# Editing a minibinder against chorismate lyase

The target is chorismate lyase from Methanobrevibacter, possibly a single domain of the protein. The binding site spans several strands, their neighbouring loops and a helix, and mixes hydrophobic side chains with charged and polar ones.

Target sequence: MIYEGNQLINETREKIAELENEHNITLSTTQKILLSLKGPVTPILDVLYGTVNLFVLDQHLMEADETIVDLLDVEIGDEIDSREVIVHKNGRPLIYARSYIPTARCSDAVLKDLSEKHLTTGSIMAKNNIETMRKINEIFIEKPNPILQELFHTSEVMIARRYVMVHGKKPVIWTEEKYPISYFRD

The binder has 91 residues and meets this site with two helices.

Starting binder sequence: EDDDDDEDDEELIIIELLALLRIAQIMRRIGRKSEKLEKVQEELKDGDDDDGDEKEEEIKEIAEELRELDEDLKEFIALLAKLRKIRRRRQ

The two are predicted to dock like this:
């Protein structure tokens, strides 16, 4: 148990070190915490900045394509809730996230909370007493698309991670989180 | 046929980008007004100025502006969602 926990920490540490070496950068303490975090992000942001809120930019049902099948171990055509959000402090964007949520793996209570559009996926799981573990698949840097450039009012590169939330050995939510590289640099 | 579809798609993309630009502008205005509100509230608490009535009225004005901006933001986010839904159906 303890050795397995240390192995998971080491894998994330290695991903961060590879990113730093590849791009010749040094990430801050706060950035490293956010990238390695296995629990919900909003309580951390609340401690650092006070109350944060959510804008749901888009949320719609779609059918799983080949990409989503690979991400979530679902079948072609399975119903997916696709959700795009900005976590913000008083209108200032902090984190952008895209999530894919197989609705067949959601209880009615989770589906109702998703429809209310004010809670992050992590908060919805916690509210409904659904224990999840985040498996961090990728940590990377990329240029923002035009939407993100306008929302964050910047063209600088973004730090990103991709992970799945796992419950009962099944992936229940895939998420990609992004923020500008200048953010969280204390 | 095909020309009309291409022009409609371009118009939808432009309108979607304009809605997004407006959303970003409103978010920045909310940020600036929220910062100003916090500053005026701190000045009122400190009691450094003898103009407390003027500051209380300023707080009410800023709060009303923030409510109006929030309503505008919700309208444009809803518009963005409708435009993106239309584009998805054409793909």

All structures and binding changes here are computed predictions, not measurements. Each variant is made from, and compared with, the best design so far, called the template.

## p.Arg88Asn

Q: Binder Arg88, on helix 2, forms a salt bridge with target Asp58 and lies against target His60, to which it also hydrogen-bonds. Would the p.Arg88Asn variant bind more weakly than the template, or more strongly?

A: Far more weakly, the model predicts, and it finds no convincing bound arrangement. Asparagine is short and neutral, so it probably cannot replace arginine's reach or charge.

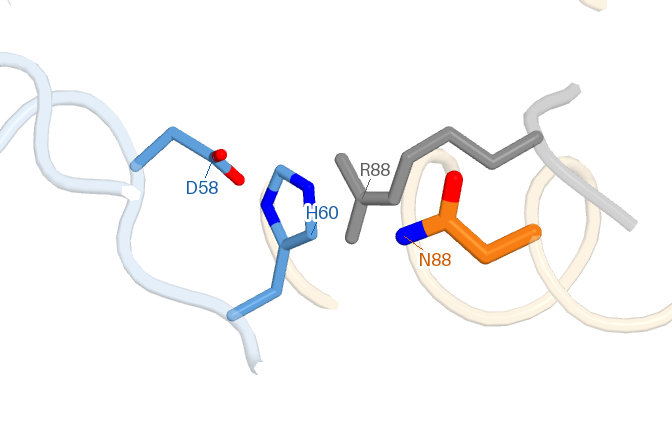
The p.Arg88Asn edit, with the old side chain in gray, the new one in orange, and target Asp58 and His60 in blue. Dashes in these pictures mark polar contacts in a single prediction; the text goes by what most predictions agree on, which may be fewer bonds.

## p.Ala24Leu/p.Glu38Met

Q: On binder helix 1, Ala24 rests against target Glu150, and Glu38 hydrogen-bonds to target Asn90. Does p.Ala24Leu/p.Glu38Met improve binding?

A: No, it makes predicted binding much worse, and the binder cannot be placed reliably. Leucine may crowd a tight spot, and methionine gives up a polar group, but their effects cannot be separated.

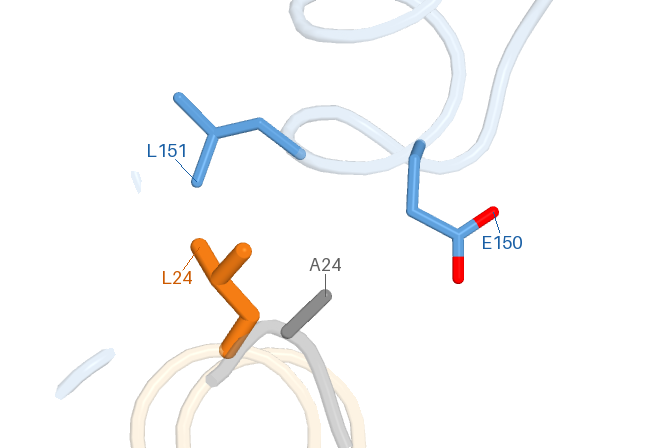
The p.Ala24Leu edit beside target Glu150 and Leu151.

## p.Ala81Leu

Q: Binder Ala81, on helix 2, only grazes target Asp58. Does p.Ala81Leu improve binding, or is it a liability?

A: It improves predicted binding, and this variant becomes the template. Leucine reaches target Val56, Asp58 and Lys117, probably filling space that alanine leaves empty. Elsewhere, binder Ile30 meets target Asn90, binder Leu80 meets target Leu57, and binder Arg84 hydrogen-bonds to the Leu57 backbone.

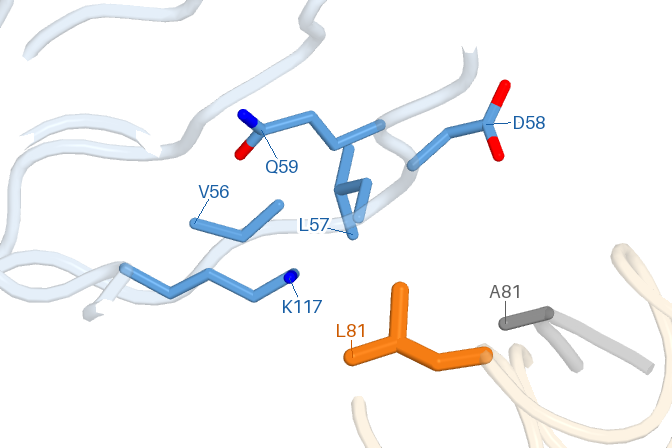
The p.Ala81Leu edit among target Val56, Leu57, Asp58 and Lys117.

## p.Val40Leu/p.Asp70Trp

Q: Neither binder Val40, on helix 1, nor Asp70, on helix 2, touches the target consistently. Does p.Val40Leu/p.Asp70Trp compromise recognition?

A: No, predicted recognition improves, and both edits join the template. Trp70 lies against target Phe55 and His88, while Leu40 makes no lasting contact and binder Ile30 loses touch with target Asn90 and Gly91. Added aromatic packing is a plausible explanation, though neither edit is tested alone.

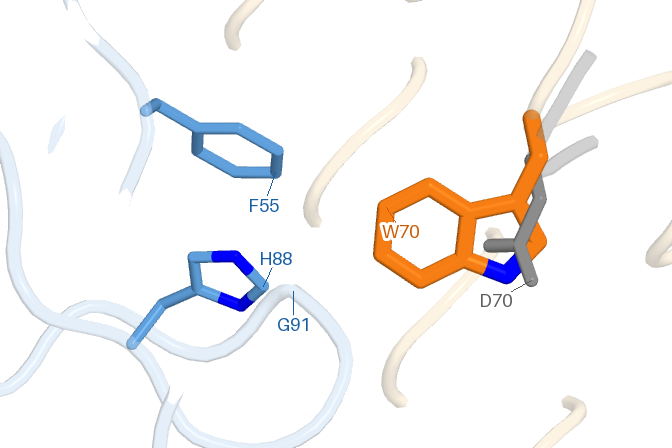
The p.Asp70Trp edit with target Phe55, His88 and Gly91.

## p.Arg28Asn

Q: Binder Arg28, on helix 1, forms a salt bridge with target Glu150, hydrogen-bonds to its backbone and leans on target His153. How does p.Arg28Asn affect binding?

A: Predicted binding is impaired. Asparagine keeps the His153 contact and hydrogen-bonds to target Arg92, which apparently does not make up for losing the links to Glu150.

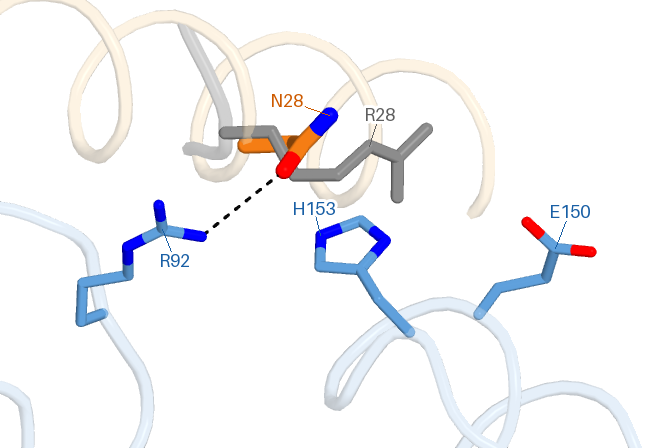
The p.Arg28Asn edit near target Arg92, Glu150 and His153.

## p.Arg28Asn/p.Arg88Ala

Q: Binder Arg28 engages target Glu150 and His153, while binder Arg88 engages target Asp58 and His60. Would the p.Arg28Asn/p.Arg88Ala variant bind more weakly or more strongly?

A: Much weaker binding is expected, with no dependable model of the complex. Since p.Arg28Asn alone costs less, the further drop probably comes from stripping away Arg88's interactions.

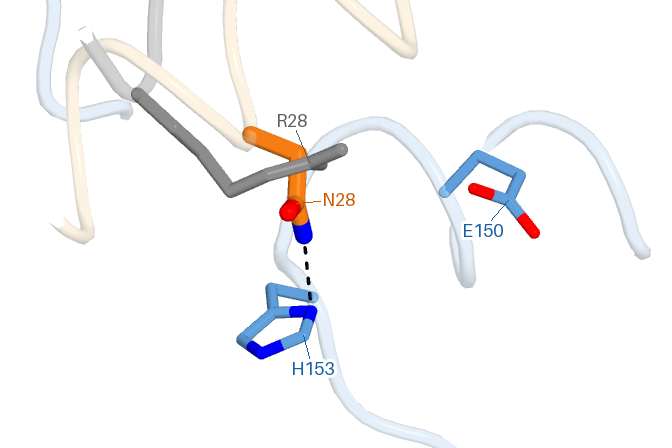
The p.Arg28Asn edit with target Glu150 and His153.

## p.Met27Gln

Q: Binder Met27, on helix 1, nestles against target Phe55, Gly91 and Pro93. Does p.Met27Gln improve binding?

A: No, predicted binding is far worse, and the binder's position becomes uncertain. Glutamine is similar in size to methionine, which suggests that the trouble is a polar amide in a largely nonpolar setting.

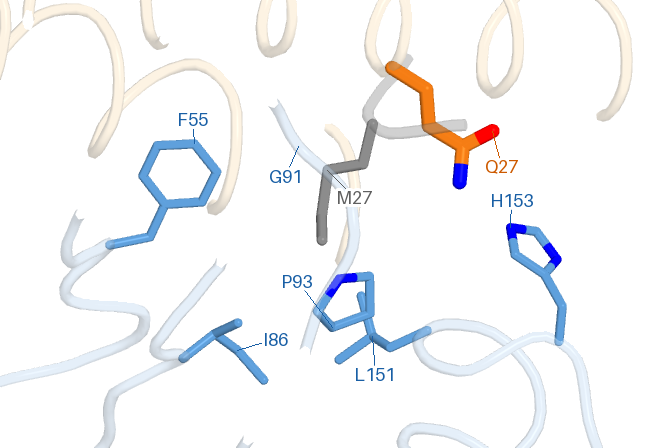
The p.Met27Gln edit among target Phe55, Ile86, Gly91, Pro93 and Leu151.

## p.Leu17Ala/p.Ile77Ala

Q: Binder Leu17, on helix 1, touches target Ile147, and binder Ile77, on helix 2, touches target Phe55. Does p.Leu17Ala/p.Ile77Ala improve binding, or is it a liability?

A: Neither; it is predicted to be roughly neutral, and the template stays. Ala17 loses Ile147, but Ala77 still reaches Phe55. Binder Met27 trades target Phe55 and Pro93 for His88, and binder Trp70 also leaves Phe55. Meanwhile, binder Ile23 picks up Phe55 and binder Gly31 forms a backbone hydrogen bond with target Asn90. These gains may offset the losses.

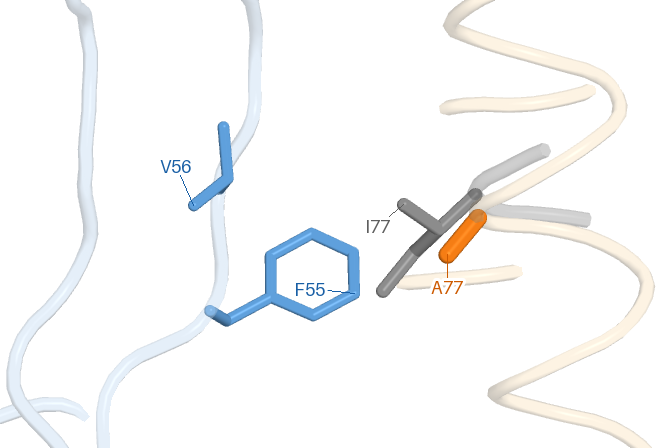
The p.Ile77Ala edit beside target Phe55 and Val56.

## p.Glu35Met/p.Arg84Glu

Q: Binder Glu35, on helix 1, forms a salt bridge with target Arg92. Binder Arg84, on helix 2, forms another with target Glu84, touches Asp58 and hydrogen-bonds to the Leu57 backbone. Does p.Glu35Met/p.Arg84Glu compromise recognition?

A: Yes, predicted recognition is severely compromised, and no clear binding mode emerges. Both salt bridges lose their binder partner, and the new glutamate may repel target Asp58 and Glu84. Either edit could contribute.

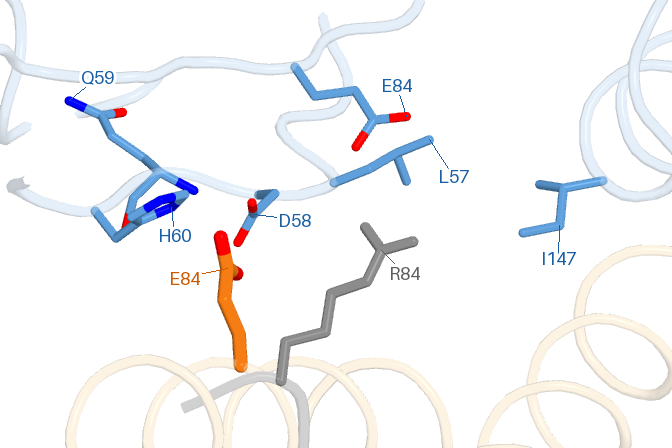
The p.Arg84Glu edit, overlaid on the template's pose, near target Leu57, Asp58 and Glu84.

## p.Arg28Leu/p.Glu35Leu

Q: Binder Arg28 and Glu35 pair with opposite charges on target Glu150 and Arg92, and Arg28 also touches target His153. What is the binding outcome of p.Arg28Leu/p.Glu35Leu?

A: Impaired binding, in the model. Leu28 touches His153 and Leu35 touches Arg92, but the salt bridges are gone, and binder Leu17 loses target Ile147. Nonpolar contact seems an incomplete substitute for the two charge pairs together.

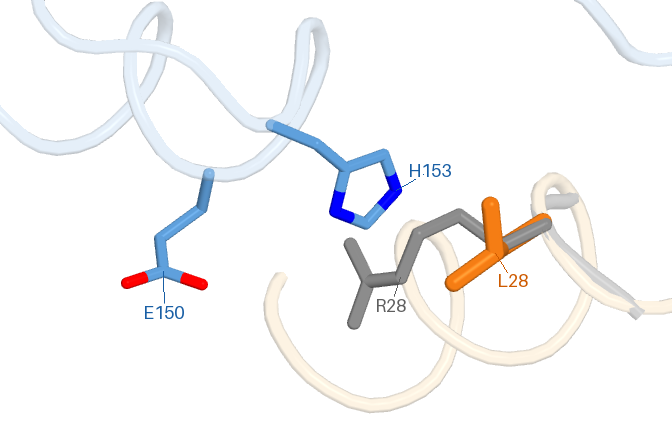
The p.Arg28Leu edit beside target Glu150 and His153.

## p.Arg88Val

Q: In the template, binder Arg88 still bonds to target Asp58 and His60. Would the p.Arg88Val variant bind more weakly or more strongly?

A: Far more weakly, by prediction. Valine touches His60 but makes neither the salt bridge nor the hydrogen bond, suggesting that packing alone is insufficient here.

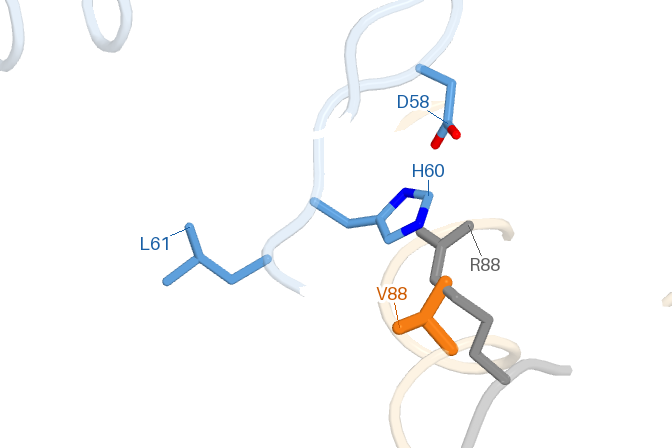
The p.Arg88Val edit with target Asp58, His60 and Leu61.

## p.Ile23Met

Q: Binder Ile23, on helix 1, has no persistent target contact in this template. Does p.Ile23Met improve binding?

A: No, it makes predicted binding worse, even though methionine reaches target Leu57. The contacts do not explain the loss.

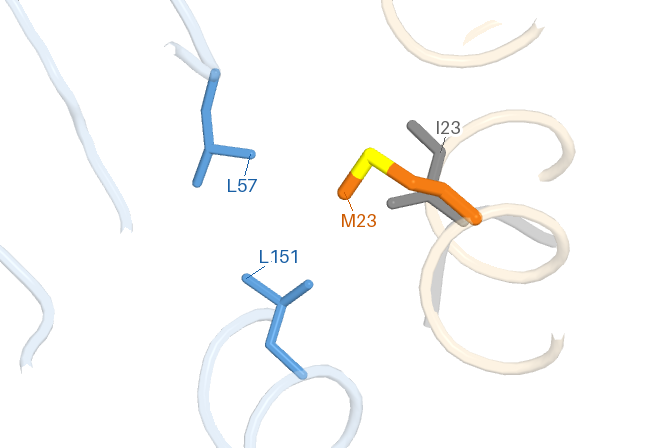
The p.Ile23Met edit near target Leu57 and Leu151.

## p.Arg88Gln

Q: Binder Arg88 offers a positive charge to target Asp58 and a hydrogen bond to target His60. Does p.Arg88Gln improve binding, or is it a liability?

A: It is a major predicted liability, leaving no trustworthy placement on the target. Glutamine is longer than asparagine and can hydrogen-bond, but the site probably needs arginine's charge, its greater reach, or both.

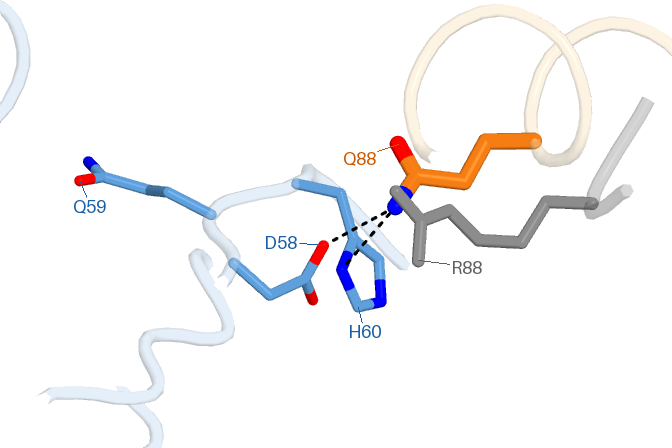
The p.Arg88Gln edit beside target Asp58, Gln59 and His60.

## p.Ala24His

Q: Binder Ala24 sits against Glu150 and Leu151 on the target's helix. Does p.Ala24His compromise recognition?

A: Yes, predicted recognition suffers badly, and the complex is poorly defined. As with the earlier leucine, a larger side chain may simply not fit where the helices meet.

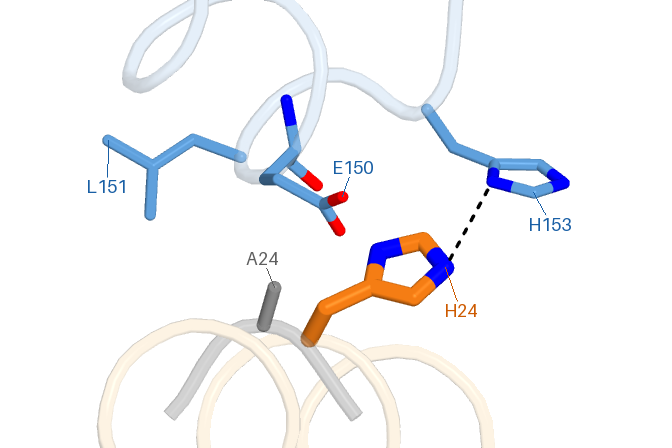
The p.Ala24His edit with target Glu150, Leu151 and His153.

## p.Gly31His/p.Leu73Phe

Q: Binder Gly31, on helix 1, only brushes target Asn90 and Arg92, while binder Leu73, on helix 2, rests on target Phe55. How does p.Gly31His/p.Leu73Phe affect binding?

A: Predicted binding improves, and both edits enter the template. His31 lies against Arg92 and forms a backbone-to-backbone hydrogen bond with Asn90, while Phe73 keeps the Phe55 contact. Binder Ile23, Ile30 and Leu81 gain contact with target Phe55, Asn90 and Val56, respectively. Binder Leu17 and Trp70 lose target Ile147 and Phe55, and binder Arg84 loses its salt bridge. A closer fit to the loop or the pairing of aromatic rings could explain the gain, but neither edit is isolated.

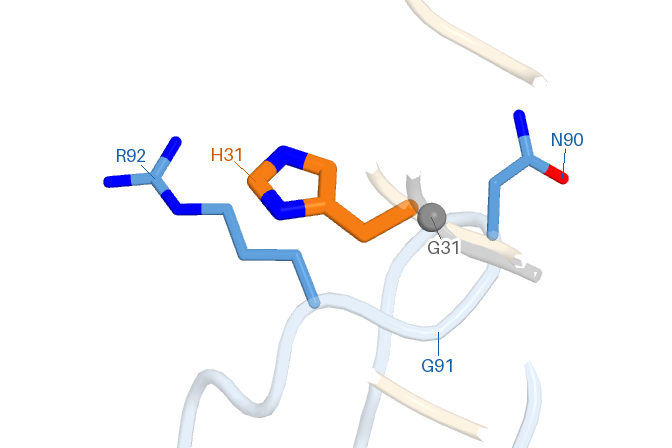
The p.Gly31His edit beside target Asn90, Gly91 and Arg92.

## p.Arg28Met/p.Ile30Met

Q: On helix 1, binder Arg28 bonds to target Glu150 and touches His153, while binder Ile30 touches target Asn90. Would the p.Arg28Met/p.Ile30Met variant bind more weakly or more strongly?

A: Probably neither; predicted binding is roughly equal, and the template stays. Met28 keeps only His153, while Met30 covers Asn90 and Gly91. Binder Phe73 gains target His88, and binder Trp70 trades target Asn90 for Asn53. The extra packing may compensate for the lost Glu150 bonds.

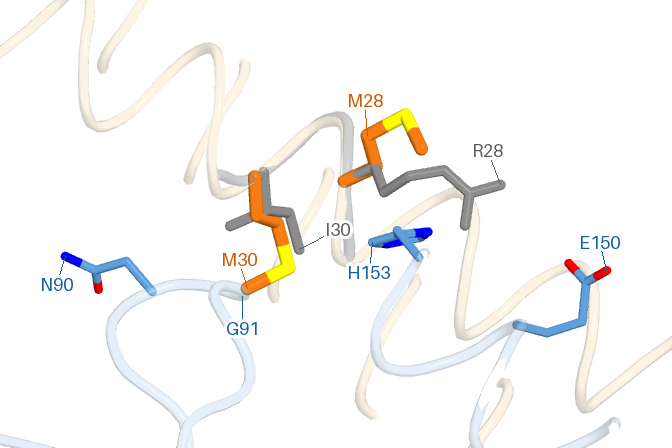
The p.Arg28Met/p.Ile30Met edits with target Asn90, Gly91, Glu150 and His153.

## The resulting design

The best design carries p.Gly31His/p.Val40Leu/p.Asp70Trp/p.Leu73Phe/p.Ala81Leu. It is predicted to bind far better than the starting design, with a confidently modelled interface.

Final binder sequence: EDDDDDEDDEELIIIELLALLRIAQIMRRIHRKSEKLEKLQEELKDGDDDDGDEKEEEIKEIAEELRELWEDFKEFIALLLKLRKIRRRRQ

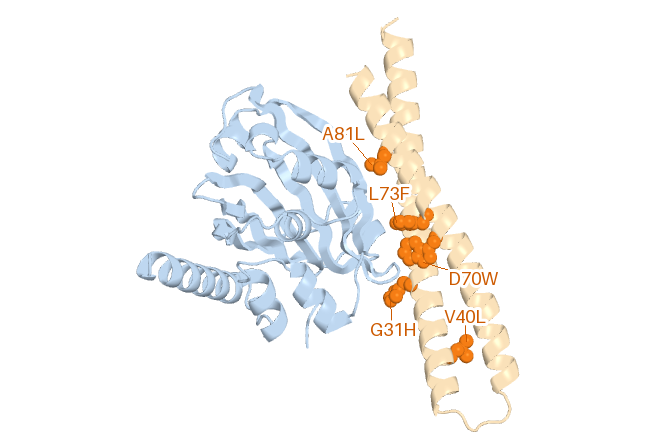
The whole final complex, with the target in pale blue, the binder in pale orange and the edited side chains as orange spheres.

## What this target wants

The predictions most clearly favor arginine at binder position 88, facing target Asp58 and His60; nonpolar methionine at 27, against target Phe55 and Pro93; and small alanine at 24, against the target helix. They also favor leucine over alanine at binder position 81. Aromatic residues at 70 and 73, around target His88 and Phe55, and histidine at 31, by the target's Asn90 loop, are supported only as parts of paired edits.

Arginine is a sound choice at binder position 28, although methionine is tolerated alongside Met30. Binder positions 17 and 77 accept alanine together. The predictions disfavor shorter neutral residues at 88, bulk at 24, a polar amide at 27, methionine at 23, and removing Glu35's charge while reversing Arg84's. Overall, they favor adding packing where there is room while keeping the charged anchor on target Asp58.